# Reshaping a minibinder on a PIN domain

Let's begin with the surface our binder covers: several helices and an exposed strand edge on a PIN domain-containing protein from Gemmatimonadota. Across it lies a 74-residue minibinder, touching it with strands, loops and a helix.

Here is the target: MLALAYPLDQYHHVAVNVGRKHRAAGGRFVGTLLVVSELHTLLLHRRGPADARRVVGALLSDPFHEWVDVTVELARSAVSAWLERFADQRFTLCDAVSFEVMRRQQLTTAFAFDDDFVTAGFEVLR

And here is the starting binder: MEEYMFYELRLDGDSITLRAAIRRRPPEGEEGRRRARRRGERPTEARIFSFRNVDELLEFLEAITGLRLRRRAA

Backbone model:
Amino acid sequence: MLALAYPLDQYHHVAVNVGRKHRAAGGRFVGTLLVVSELHTLLLHRRGPADARRVVGALLSDPFHEWVDVTVELARSAVSAWLERFADQRFTLCDAVSFEVMRRQQLTTAFAFDDDFVTAGFEVLR
Amino acid sequence: MEEYMFYELRLDGDSITLRAAIRRRPPEGEEGRRRARRRGERPTEARIFSFRNVDELLEFLEAITGLRLRRRAA
């Protein structure tokens, strides 16, 4: 069994600090519309329709966010590239589409082929 | 290119997991790239964060937007 250095379980306060530092540095945040959809559903069930609409509306309008549309073509590619290829993993469709967007955008700038992202995902999901 | 964070959420029962790929600007120059490779440094880092509830998730969303997303009952 190969050991990797990445931690598997990090608390929300670390996420808050990482996000705050990234924003303070002028960094941008990218997510797919499926993430927005899952967030709205969660908030609808846990907080009600007014809170769900308000939070999602704020995120969709946030200048630090870029939201990626999810076409049928993108979804089909995500199924092939991620769900079929990694059939023993418990990836959701939202996961697969997110990974596919990451792969497509990072191939033009800095996506490393040494499998860091896939390896980290493999260890996290096991 | 600017540094950015791709993120997504996985909702599984009461479990809320944030998965993020954080892209860093590559080191400049051939020597910088060679040094980073020798140290195992990667241009993309994968991070996993767990939230116990919606309030913790909203705290993260407030941090990255700079907005107040939670409301107190009057």

Every structure and binding outcome you will meet is computed rather than measured. Each variant adds its swaps, always in the binder, to the running best, and they carry forward only if predicted binding improves.

## 1. P26→F/G66→L

Both swaps sit in loops. P26 has no steady target contact, and G66 only grazes target R23.

In terms of predicted binding, the pair is neither a gain nor a loss. F26 finds no partner, and L66 merely brushes target R23 and D62. Nearby, two backbone hydrogen bonds give way to a little packing, perhaps an even trade.

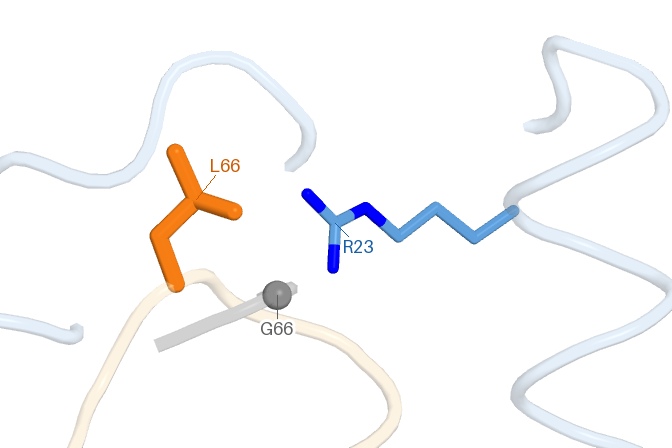
G66→L beside target R23, with the old side chain gray, the new one orange and the target's residues blue. Each close-up shows one of several predicted models, with close polar atoms joined by dashes; the text counts only contacts that most of the models share.

## 2. A21→I/R47→N

On the binder's second strand, A21 rests against target M102 and F117. On the third, R47 skims target V14 and V18.

The way I see it, this is a predicted loss for binding. I21 keeps only target M102, and N47 has no steady contact. Isoleucine may fit poorly here, but either swap could be responsible.

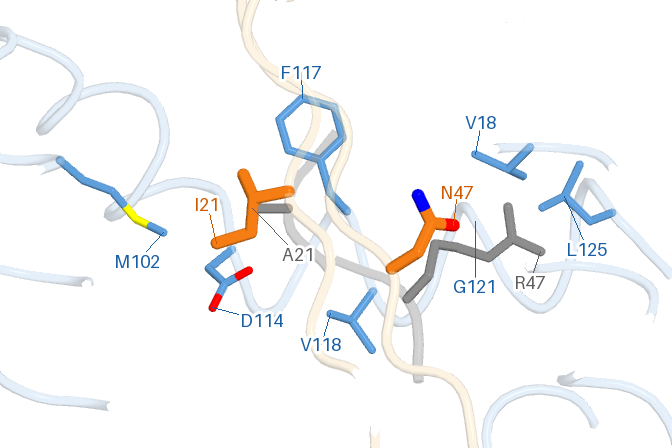
A21→I/R47→N with target V18, M102 and F117.

## 3. R19→H/E56→L

R19, on the second strand, forms a salt bridge with target D95 and lies against F99. E56, in the binder's interface helix, hydrogen-bonds to target H12.

The binder bearing these swaps is predicted to underperform the running best badly. H19 loses both partners, while L56 touches target D9 and H12 but cannot hydrogen-bond through its side chain. Two polar links vanish together, so we cannot separate their costs.

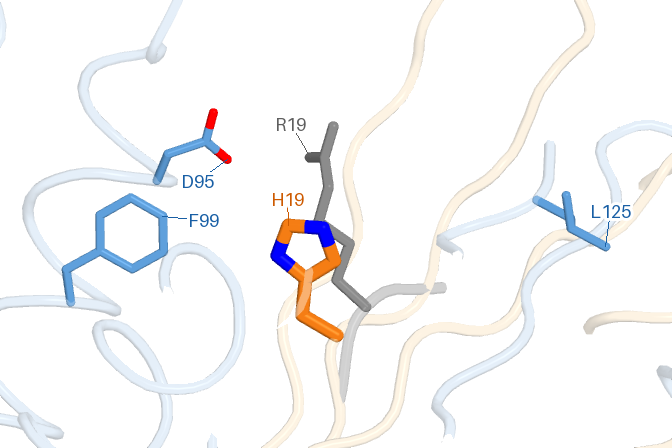
R19→H with target D95, F99 and L125.

## 4. R19→K/P43→A

Again we change R19, the partner of target D95 and F99, now with P43, a loop residue without steady contacts.

This form of the binder is expected to grip the target about as tightly. Lysine retains the positive charge and the salt bridge but loses target F99, apparently at little cost. A43 stays uninvolved.

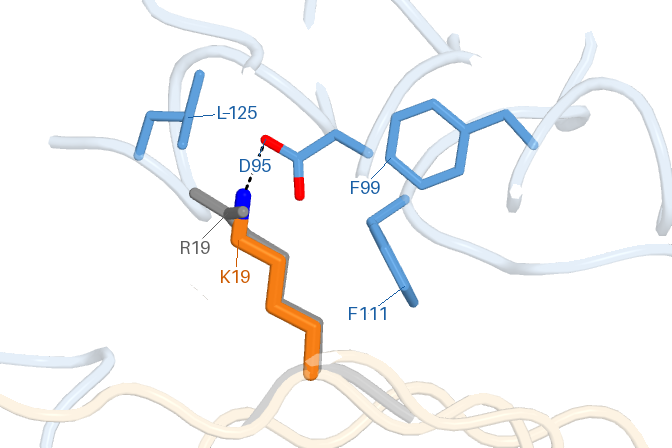
R19→K with target D95, F99 and F111.

## 5. G13→Q/D55→Q

The backbone of loop residue G13 hydrogen-bonds to target R46, and D55, in the helix, pairs with target R47.

Owing to these swaps, the modelled complex weakens sharply. Q13 loses the hydrogen bond, neutral Q55 scarcely reaches target R47, and binder D14 loses its salt bridge to target R46. I suspect that releasing both arginines is the trouble; glycine may also allow a turn that glutamine resists.

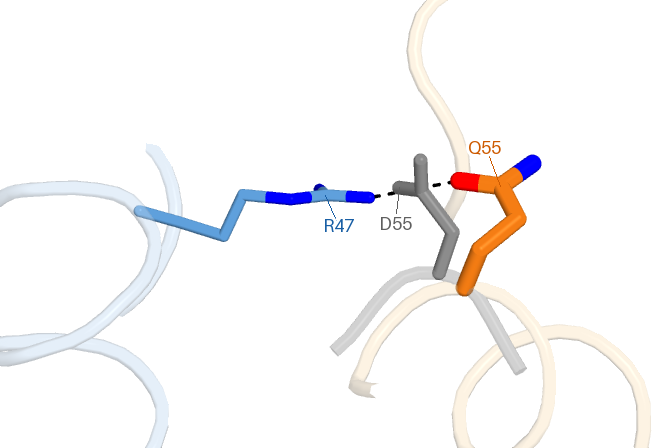
D55→Q beside target R47.

## 6. E56→N/A63→I

Both positions lie in the helix, E56 bonded to target H12 and A63 tucked against target V16 and R20.

The model suggests that the pair leaves affinity far lower than before. N56 still touches target H12 but without the hydrogen bond, and I63 keeps alanine's neighbors. Asparagine may be too short, or branched isoleucine may crowd the two helices.

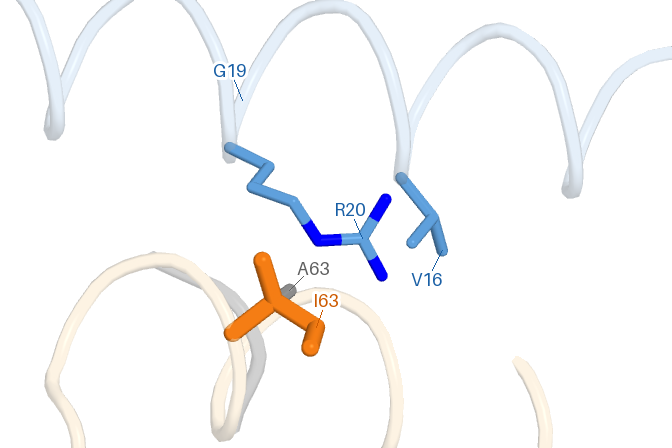
A63→I with target V16, G19 and R20.

## 7. D55→E/E56→Q

Now we take two adjacent acids: D55, paired with target R47, and E56, bonded to target H12.

In terms of predicted binding, this is a step backward. The longer E55 preserves its salt bridge, but Q56 only rests on the histidine. All three replacements of E56 so far lose that hydrogen bond and fare worse, which points toward glutamate, though each comes with a second swap.

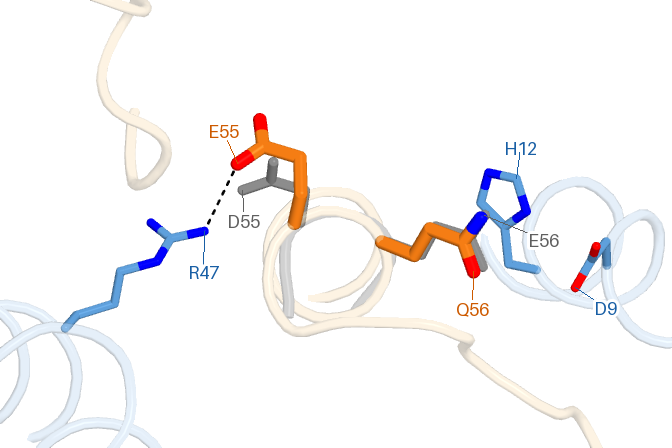
D55→E/E56→Q with target D9, H12 and R47.

## 8. M1→L/F60→I

M1, at the binder's tip, has no steady contact. F60, in the helix, lies over target A15 and V16.

As I read the prediction, this is a large loss for binding. No reliable bound arrangement emerges, so there are no new contacts to inspect. Position 60 is the likelier cause, since a broad aromatic ring can cover a surface that isoleucine cannot.

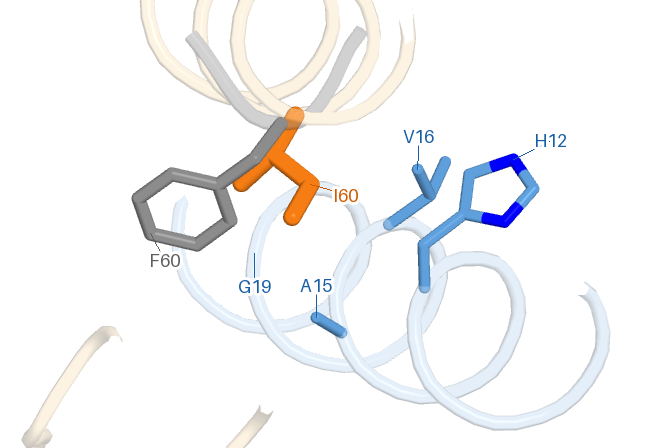
F60→I with target H12, A15, V16 and G19.

## 9. I16→K/R42→K

I16, on the second strand, leans on target L42. Loop residue R42 forms a salt bridge with target D116.

The binder bearing both lysines falls far short of the running best in prediction, and cannot be placed on the target with confidence. Since K42 retains its charge, I lean toward blaming the new charge at hydrophobic position 16.

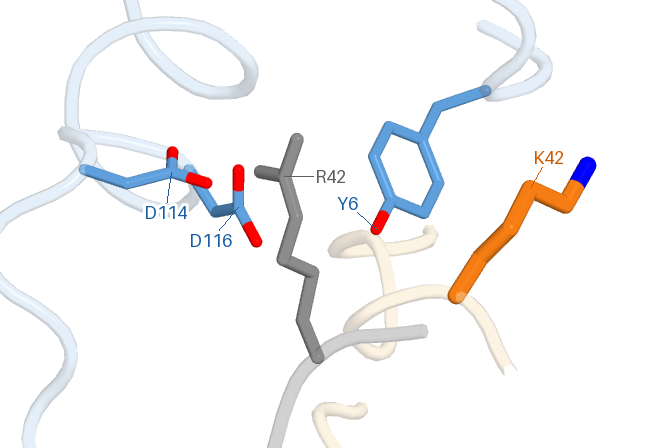
R42→K, overlaid on the earlier design's pose, with target Y6, D114 and D116.

## 10. R19→N/L67→R

We return to R19, which contacts target D95 and F99, and add L67, a loop residue lightly touching target A58.

This form is predicted to grip the target more tightly, and becomes the running best. N19 gives up the salt bridge and just grazes target F99 and M102, while R67 brushes target A58 and S61. Elsewhere, binder E3 gains a backbone hydrogen bond to target H22, R10 settles against target D95, and I16 leaves target L42. These contacts don't clearly explain the gain, but the salt bridge at 19 appears dispensable.

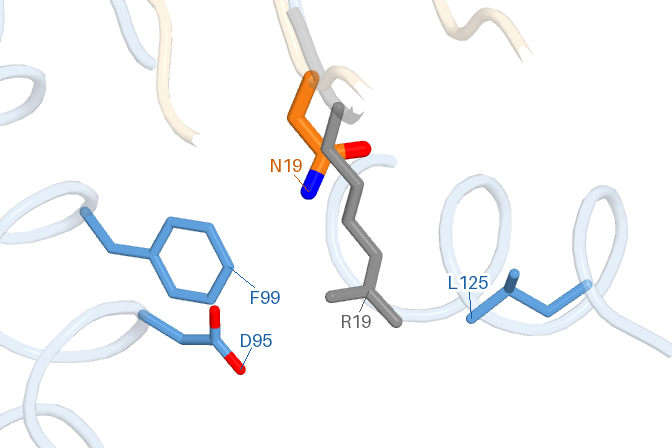
R19→N with target D95, F99 and L125.

## 11. L9→E/L58→A

L9, on the first strand, sits against target V35 and L39. L58, in the helix, meets target V55.

With these swaps, the computed complex weakens greatly, and no dependable pose remains. One puts a charge against hydrophobic side chains and the other removes packing; either could plausibly undo the interface.

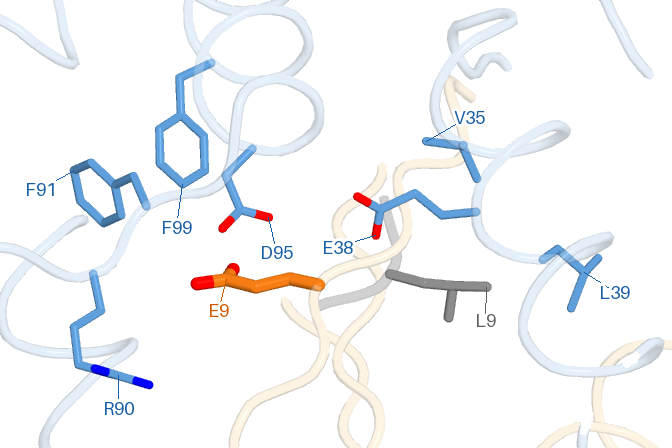
L9→E, overlaid on the earlier design's pose, with target V35, E38 and L39.

## 12. E3→N/Y4→Q

Just before the first strand, E3 makes backbone hydrogen bonds with target H22 and R28. Y4, opening that strand, lies against target R28.

The model suggests higher affinity than before, so both swaps carry forward. N3 keeps the backbone pairing with target R28 but loses H22, and Q4 lightly touches target H22, R28, V30 and E66. Farther off, binder A46 gains target A110 and T65 gains target L59. The binder may be seating itself better overall, though neither swap can claim that alone.

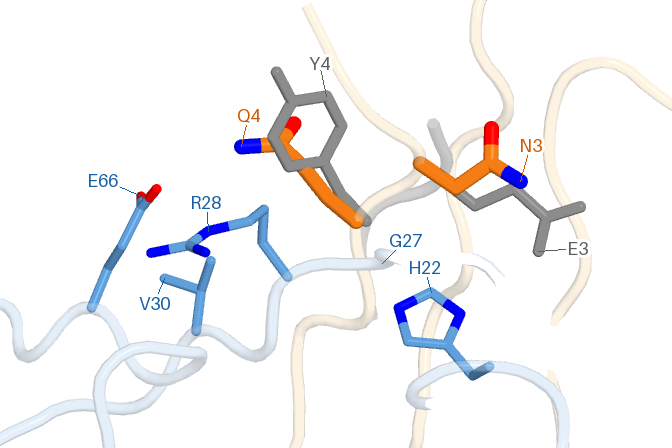
E3→N/Y4→Q with target H22, R28, V30 and E66.

## 13. E8→N/S50→R

E8, on the first strand, touches target S98, F99 and the like-charged D95. S50, on the third, now has no steady contact.

For predicted binding, this is neither a gain nor a loss. N8 removes the like-charge pairing and hydrogen-bonds to target D95 and S98, while R50 grazes target Y11. Binder V54 slips off target L42, which might offset the tidier chemistry.

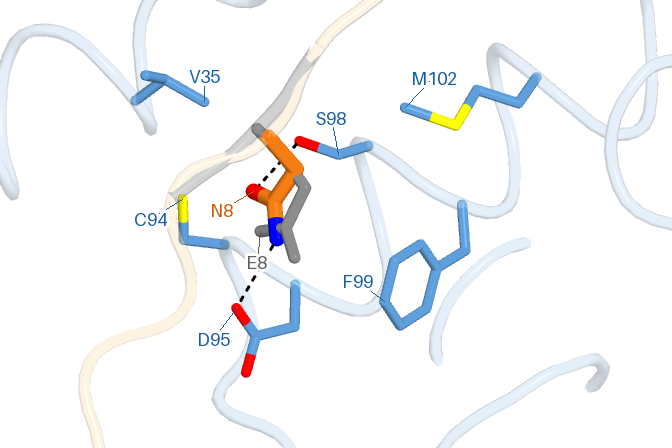
E8→N with target D95, S98 and F99.

## 14. A21→V/S50→R

In the running best, A21 nestles against target L107 and F111, and S50 remains free.

I read the prediction as a non-event for binding. V21 keeps the same partners, and R50 only skims target L8, Y11 and H12. Position 21 seems to accept a modest increase in size without profiting from it.

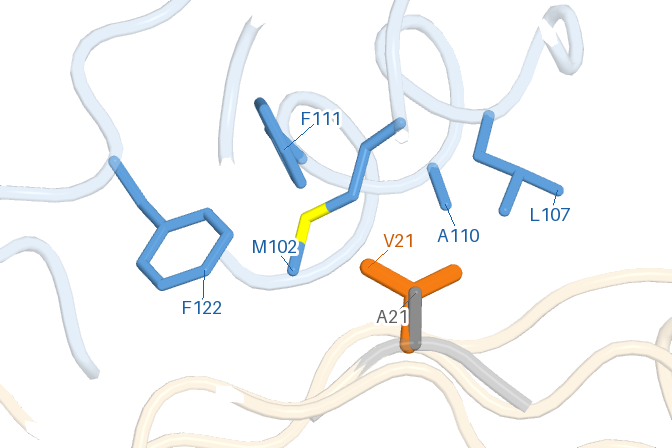
A21→V with target M102, L107 and F111.

## 15. R47→Y/S50→R

Both sit on the third strand, where R47 brushes target V14, V18 and F111, and S50 has no steady partner.

The binder bearing them is predicted to perform like the running best. Y47 lies against target V18, and R50 again makes only glancing contacts. Binder A21, T44 and T65 each lose a hydrophobic partner, possibly cancelling the tyrosine's contribution.

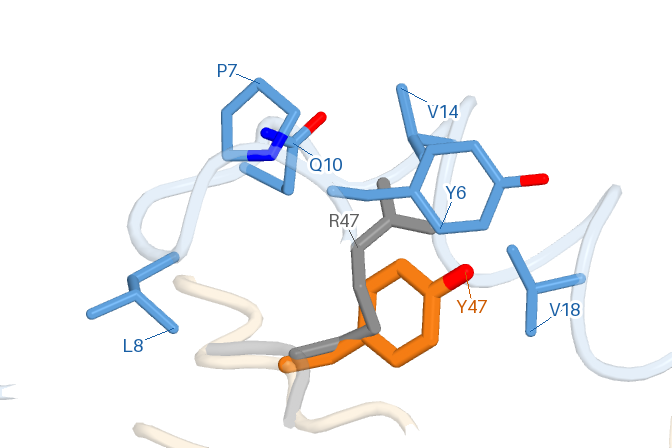
R47→Y with target Q10, V14 and V18.

## 16. N19→V/L69→R

N19 lightly touches target F99, M102 and F111. L69, in the final loop, rests on target V55 and makes a backbone hydrogen bond to target R54.

This form is expected to hold the target about as tightly. V19 packs against target F111, while R69 loses both contacts. A hydrophobic gain on the strand may balance a loss in the tail.

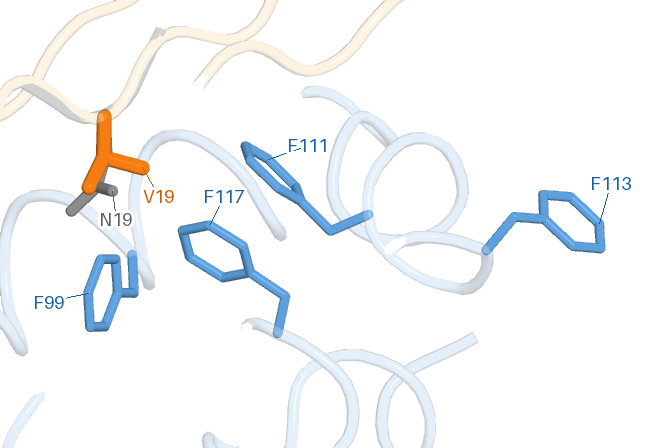
N19→V with target F99, F111 and F117.

## 17. F49→Y/R71→V

F49, on the third strand, covers target Y11, V14 and A15. In the tail, R71 pairs with target D51 but also lies against the like-charged R54.

With these swaps, the modelled complex stays about as it was. Y49 keeps target V14 and A15. V71 sheds both attraction and repulsion, plausibly a wash, and its backbone hydrogen-bonds to target R54.

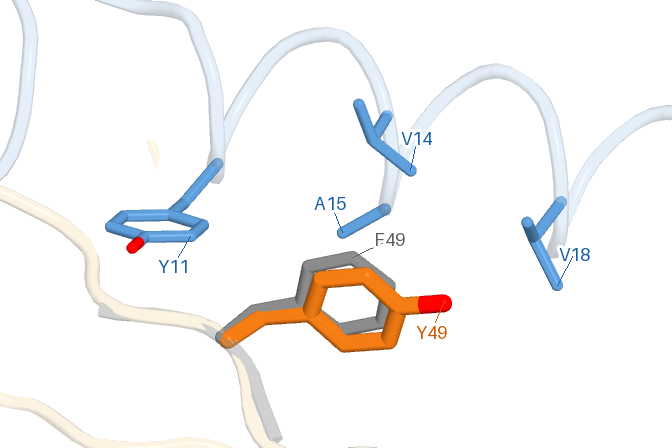
F49→Y with target Y11, V14, A15 and V18.

## 18. I48→L/T65→W

I48, on the third strand, has no steady target contact. T65, ending the helix, touches target L59 and D62 and bonds through its backbone to target R23.

The model suggests that affinity ends up lower than before. L48 still has no partner, and W65 keeps target R23 and D62 but trades L59 for A58. Tryptophan may be too bulky here, although position 48 could matter through the binder's own fold.

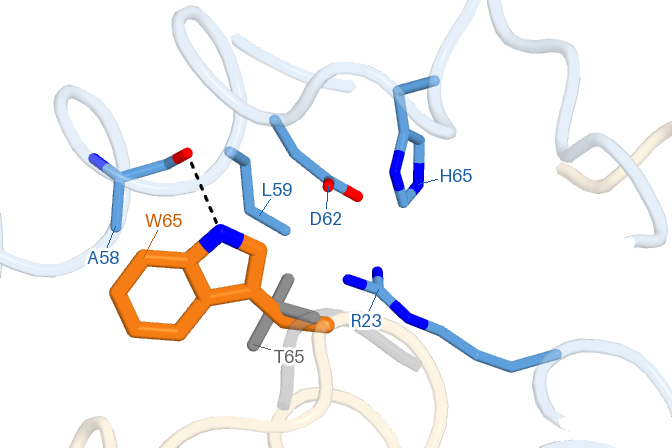
T65→W with target R23, A58, L59 and D62.

## What this target wants

The best design overall is variant 12, which carries E3→N/Y4→Q/R19→N/L67→R and is predicted to bind better than the start, with a confidently modelled interface.

Its sequence is: MENQMFYELRLDGDSITLNAAIRRRPPEGEEGRRRARRRGERPTEARIFSFRNVDELLEFLEAITGRRLRRRAA

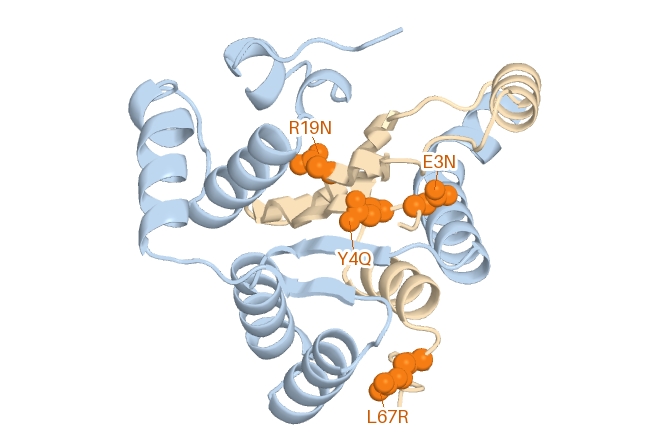
The final complex, with the target pale blue, the binder pale orange and the side chains that differ from the start as orange spheres.

The predictions favor a binder whose first strand pairs with the target's backbone at R28 and V30, supported by hydrophobic side chains. Binder F6 covers target V101 and M102, L9 and L61 meet target L39, L58 meets target V55, and aromatic F49 and F60 flank target A15.

Around that core, they favor keeping G13 and the acids D14, D55 and E56, near target R46, R47 and H12, although E56 only packs against H12 in the final model. They also favor neutral polar side chains at binder positions 3, 4 and 19, with arginine at 67, where it ends up hydrogen-bonded to target S61. Positions 47, 50 and the tail look more forgiving.

What the predictions discourage is charge at binder positions 9 and 16, less bulk at 58 and 60, and large side chains at 21, 63 and 65. Because every swap comes with a partner, take each of these as an inference about a position rather than an isolated effect.